# A nanobody interface with H/ACA ribonucleoprotein complex subunit 2

The target was eukaryotic H/ACA ribonucleoprotein complex subunit 2: MRYSNDTDCNSKIFPLAEKELQNKLIEFVQQAQQNGFVKKGANEATKALNRGKADIVIIAADTKPIEIVLHLPILCEDKNVPYVFVGSKAALGRACGVSRDVIAVAIINDKGKSAPSVETMKDEIEKLLF

The starting binder was a nanobody: QVQLVETGGGLVQTGGSLRLSCKASGRISNIKRMGWFRQAPGKERDFVAKIKVSDGYPTYADSVKGRFTISRDNASNMVYLLMNNLKPEDTAVYYCAAAALEDSGKIYYLLEIYWGQGTQVTVSS

The site comprised a helical face of the target from Glu67 to Asp78, nearby Asn80 and Tyr83, N-terminal residues including Tyr3, Lys12 and Phe14, and the C-terminal stretch ending at Phe130. Numbering is sequential along each chain and follows no antibody scheme.

All structures and binding outcomes were computed, with no experiment behind them. Each trial mutated the template, meaning the best design so far, and was compared with it.

## The helical face and its flanks

Trial 1 made Leu101Val in the binder's CDR3 loop, and predicted binding stayed about the same. Leucine had rested against target Glu77, whereas the shorter valine only grazed target Ile74. That Glu77 contact apparently contributed little, and the template kept leucine.

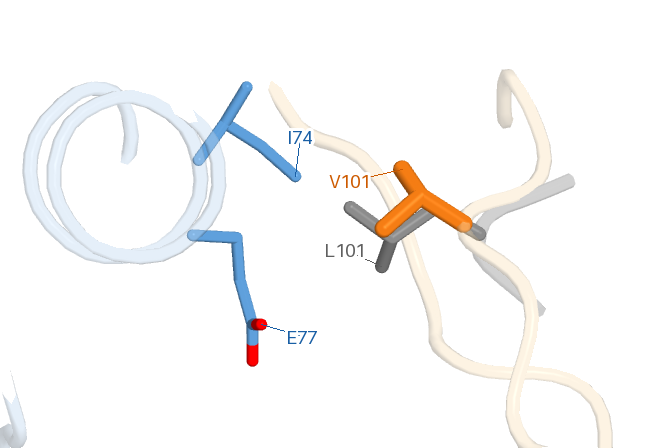
Leu101Val, with the old side chain in gray, the new one in orange, and target Ile74 and Glu77 in blue. Here and below, any dashes link polar atoms that lie close in one sampled model; the text goes by what most predictions agree on, which may be fewer bonds.

Trial 2 combined Arg33Asn in CDR1, Lys52Leu in CDR2 and Lys106Thr in CDR3, and was predicted to bind more weakly. Arg33 had formed a salt bridge with target Glu77 and lain against Leu129 and Phe130. Lys52 had paired with target Glu126 and hydrogen-bonded to Asn80, while Lys106 had no stable partner. The variant could not be placed reliably and was dropped. Removing positive charges opposite glutamates was a plausible cause, but no mutation was isolated.

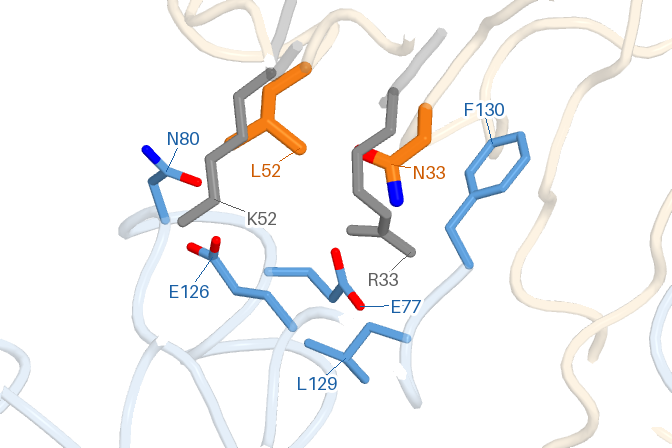
Arg33Asn and Lys52Leu with target Glu77, Asn80, Glu126, Leu129 and Phe130.

Trial 3 introduced Tyr109Pro in CDR3, which was predicted to bind more tightly and became the template. Both residues sat against target Ile74, although the binder shifted position. Proline restricts the backbone, so the benefit may have come from loop shape.

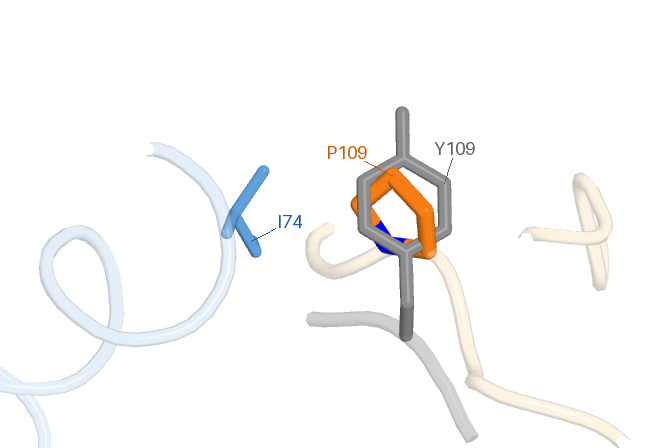
Tyr109Pro beside target Ile74.

Trial 4 joined Gly35Asn in CDR1 to Tyr108Phe and Pro109Phe in CDR3, leaving predicted binding essentially unchanged. Position 35 still brushed target Phe130, and position 108 met target Leu70 without its hydroxyl. As the binder moved, position 109 left target Ile74, and binder Arg33 and Lys50 lost some C-terminal interactions. The contacts did not reveal why these losses were tolerated. The template stayed.

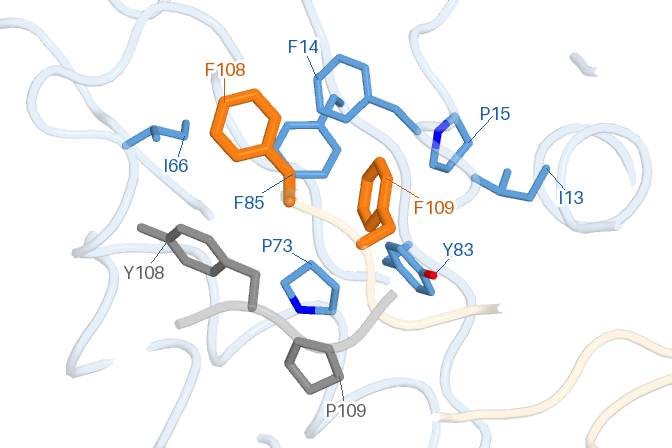
Tyr108Phe and Pro109Phe near target Phe14, Ile66, Pro73 and Tyr83, with the old binder overlaid on the new pose.

## Around target Glu77, Asp78 and Asn80

Trial 5, Lys52Arg in CDR2, was predicted to bind much more tightly and was carried forward. Arginine kept the salt bridge to target Glu126 and still touched Asn80, but binder residues 52 and 55 lost their hydrogen bonds to that asparagine. The binder also shifted, bringing its Asp62 near the similarly charged target Asp123 and Glu124. Arginine's broad charged group may have suited the glutamate better, yet these contacts did not explain so large a gain.

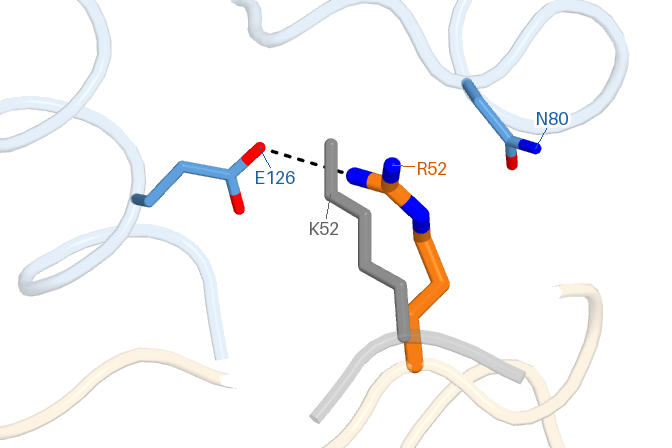
Lys52Arg with target Asn80 and Glu126.

Trial 6 brought together Lys32Tyr in CDR1 with Ala99Leu and Leu110His in CDR3. The result was predicted to bind more tightly and became the template. Lys32 had only skimmed target Glu77, whereas tyrosine lay across Glu77 and Asp78 and hydrogen-bonded to the latter. Leu99 retained alanine's contact with target Phe130 and also reached Glu77. His110 met target Lys12 and Leu70, where leucine had found no lasting partner.

In the adjusted pose, binder Arg33 gained a salt bridge to target Glu126 but lost its hydrogen bond to the Leu129 backbone. Fuller coverage of the helical face probably helped, though the credit belonged to the mutations as a group.

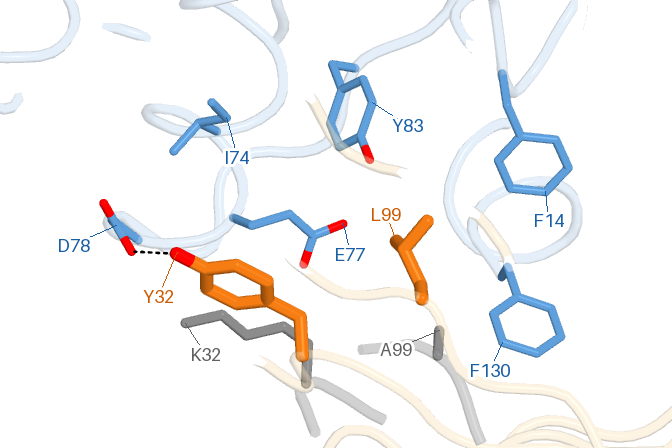
Lys32Tyr and Ala99Leu among target Phe14, Ile74, Glu77, Asp78, Tyr83 and Phe130.

Trial 7 made Ser54Lys and Tyr57Ser in CDR2 with Leu101Phe in CDR3; it was predicted to bind more weakly and was set aside. Position 54 exchanged a glancing contact with target Asn80 for a hydrogen bond to the Asp78 backbone. Position 57 remained unengaged, and phenylalanine met target Ile74 as leucine had. Further contacts appeared elsewhere, so the decline had no evident explanation at the interface.

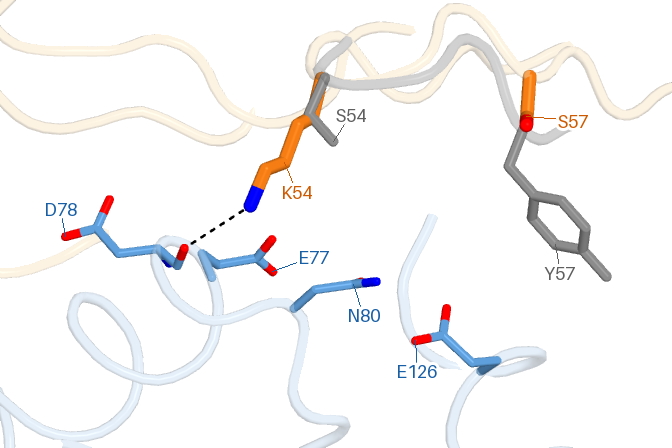
Ser54Lys and Tyr57Ser with target Glu77, Asp78, Asn80 and Glu126.

In trial 8, Tyr32Lys in CDR1 accompanied Tyr108Pro and Glu112Gly in CDR3, and the design was predicted to bind far more weakly. Lys32 formed a salt bridge with target Asp78 but lacked the ring's close fit. Pro108 gave up target Glu67 and scarcely reached Lys12, while Gly112 lost a faint touch on target Ser11. The binder shifted, and its Arg33 no longer paired with target Glu126. Lost aromatic surface and an altered CDR3 backbone could both have contributed. None of these mutations was kept.

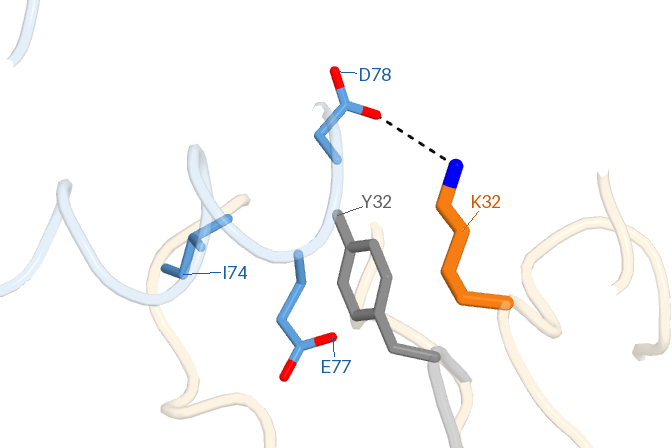
Tyr32Lys with target Ile74, Glu77 and Asp78.

## CDR3 and target Glu67

Trial 9 tested Tyr108Phe alone, with no appreciable change in predicted binding. Either ring leaned on target Glu67, suggesting that the hydroxyl was dispensable. The template retained tyrosine.

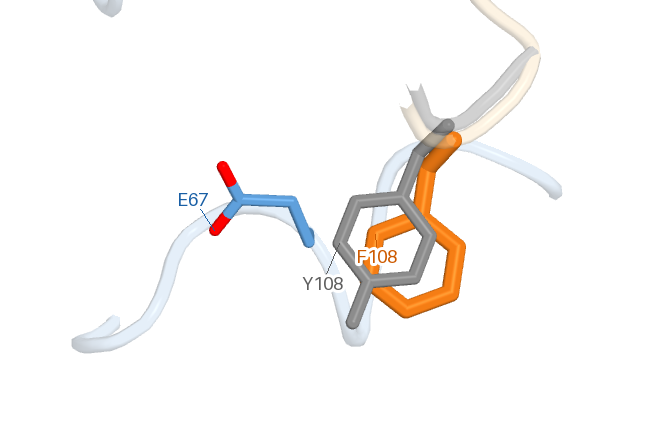
Tyr108Phe beside target Glu67.

Trial 10, Glu102Val in CDR3, was predicted to bind about as tightly as the template and was not adopted. Neither side chain engaged the target consistently, which probably explained the tolerance. In the framework, binder Asp62 gained a salt bridge to target Lys127, while binder Trp115 left target Tyr3.

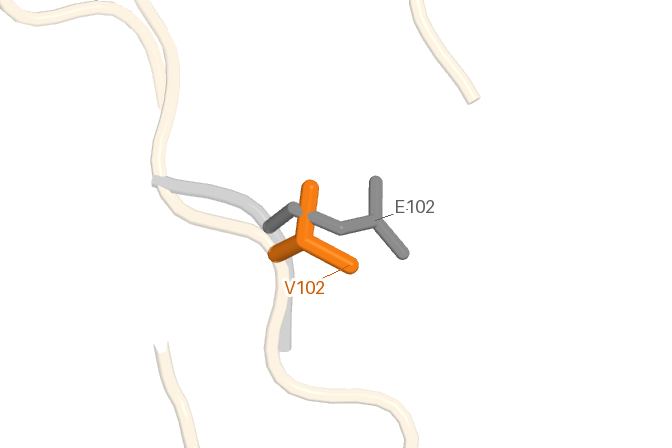
Glu102Val, with no target residue near enough to draw.

## The acidic patch and the binder's periphery

Trial 11 combined Tyr32Arg in CDR1 with Leu99Ala and His110Gly in CDR3. It was predicted to bind much more weakly and was discarded. Arg32 contacted target Glu77, hydrogen-bonded to its backbone and formed a salt bridge with Asp78. However, Ala99 reached only target Phe130, and Gly110 lost histidine's contacts with target Lys12 and Leu70. Binder Arg33 also lost its bridge to target Glu126 as the pose changed. As in trial 8, a new charge pair at position 32 seemingly could not offset the accompanying losses.

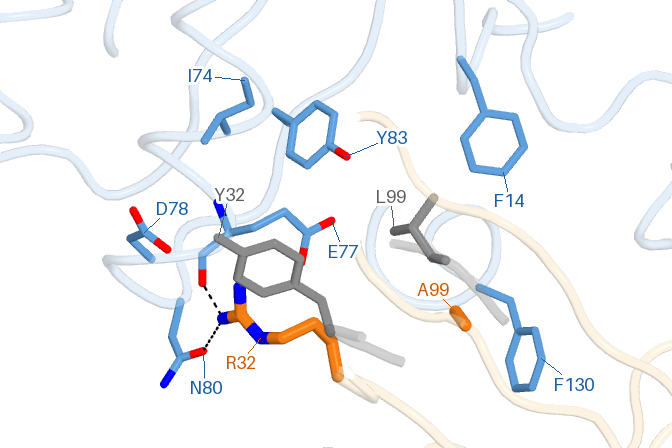
Tyr32Arg and Leu99Ala amid target residues including Ile74, Glu77, Asp78 and Phe130.

Trial 12 changed each CDR, through Ile28Thr, Tyr57Thr and Lys106Asn, and predicted binding held level. None of these positions had a persistent target partner before or after, consistent with their accepting small polar residues. The template was unchanged.

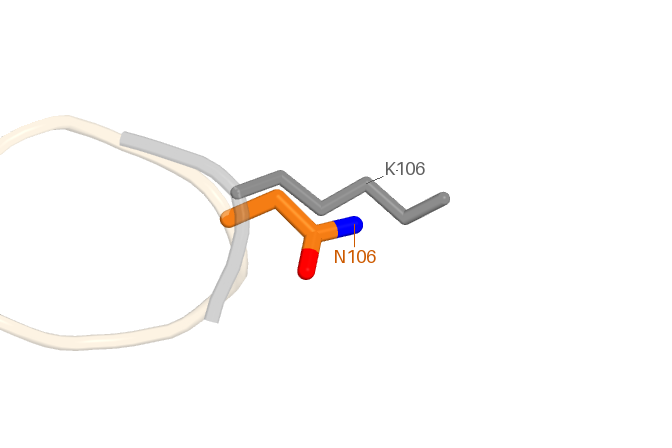
Lys106Asn, with no target residue within drawing distance.

With Ser54Arg in CDR2, trial 13 was predicted to bind much as before. Serine had lightly touched target Asn80, whereas arginine reached Asp78 and hydrogen-bonded to its backbone. Binder Glu44 also paired with target Arg2. The cost of ordering and desolvating long charged side chains may have cancelled these additions, and serine stayed.

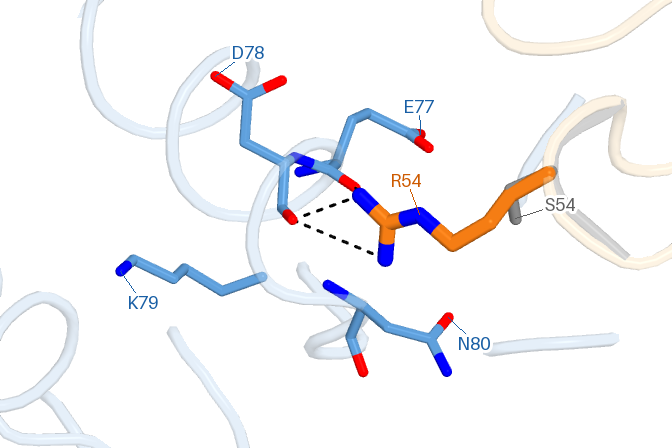
Ser54Arg alongside target Glu77, Asp78, Lys79 and Asn80.

Trial 14 made Tyr32Leu and Arg33His in CDR1 with Tyr57Arg in CDR2, giving a variant predicted to bind more weakly. Leu32 touched target Glu77 but lost Asp78. His33 hydrogen-bonded to target Glu77 and stayed against Phe130, without arginine's salt bridges to Glu77 and Glu126. Position 57 still had no regular partner. The binder shifted, and its His110 left target Leu70. A poorer match between CDR1 and the acidic residues was a likely cause, and the template stood.

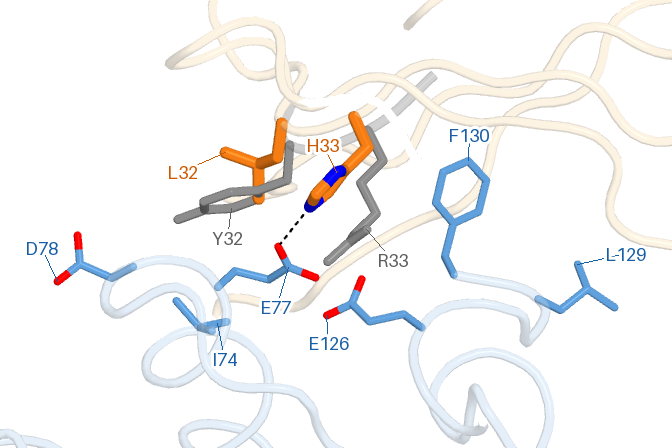
Tyr32Leu and Arg33His with target Ile74, Glu77, Asp78, Glu126, Leu129 and Phe130.

## The surface at target Pro73 and Ile74

Trial 15 introduced Leu111Gln in CDR3, which was predicted to bind far more weakly and was not retained. Leucine had nestled against the nonpolar target Pro73 and Ile74. Glutamine kept Pro73, left Ile74, and hydrogen-bonded to target Tyr83 and the Phe14 backbone. Binder Tyr32 also lost its hold on target Asp78. Burying an amide costs its interactions with water, so the new hydrogen bonds probably failed to repay the lost hydrophobic fit.

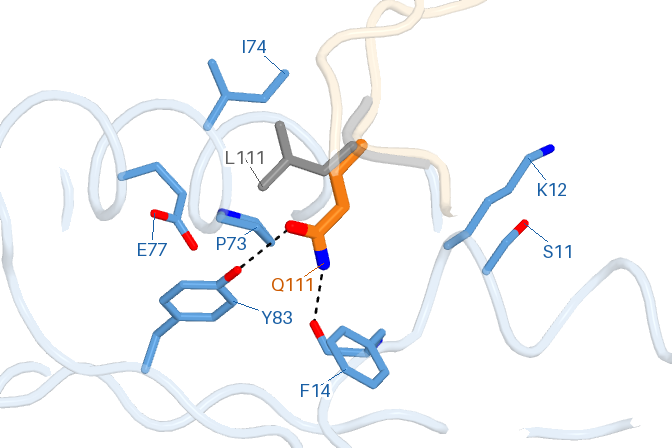
Leu111Gln amid target residues including Phe14, Pro73, Ile74 and Tyr83.

## The whole interface

The best design was the template from trial 6, carrying Lys32Tyr, Lys52Arg, Ala99Leu, Tyr109Pro and Leu110His. It was predicted to bind far more tightly than the starting nanobody, with a confidently modelled interface.

Its sequence was: QVQLVETGGGLVQTGGSLRLSCKASGRISNIYRMGWFRQAPGKERDFVAKIRVSDGYPTYADSVKGRFTISRDNASNMVYLLMNNLKPEDTAVYYCAALALEDSGKIYPHLEIYWGQGTQVTVSS

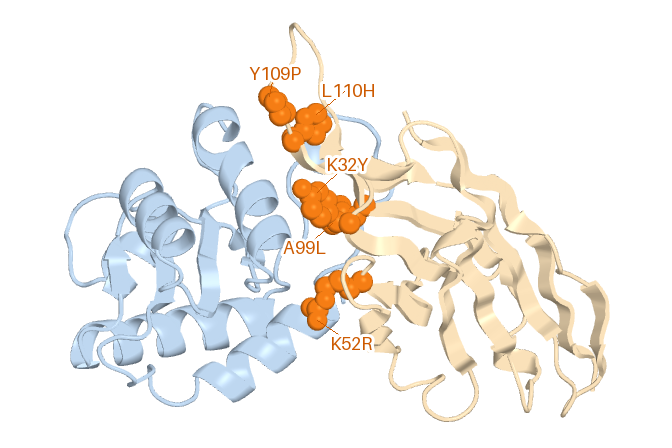
The final complex, with the target in pale blue, the binder in pale orange and side chains that differ from the start as orange spheres.

The predictions favored nonpolar side chains over the target's nonpolar surfaces. Binder Leu111, against target Pro73 and Ile74, was the clearest case. Target Phe130 was covered by binder Phe37, Ala97 and Leu99, while binder Ile113 and Trp115 met the target's N-terminal aromatics. Of these last five positions, only 99 was varied.

Along the helical face and C-terminus, the favored binder had Tyr32 to cover and hydrogen-bond to target Asp78, Arg33 to pair with target Glu77 and Glu126, and His110 to reach target Lys12 and Leu70. Support for each came only from combined mutations. Binder Lys50, never varied, hydrogen-bonded to the target's C-terminal backbone, and either tyrosine or phenylalanine served at 108. Arg52 and Pro109 each improved predicted binding alone, although neither was among the final model's main contacts.

The predictions argued against a polar amide at 111, and against combinations that removed Tyr32 or Arg33 or trimmed the CDR3 side chains at 99, 108 and 110. An added hydrogen bond or salt bridge was no reliable sign of tighter predicted binding, especially when close packing was lost alongside it.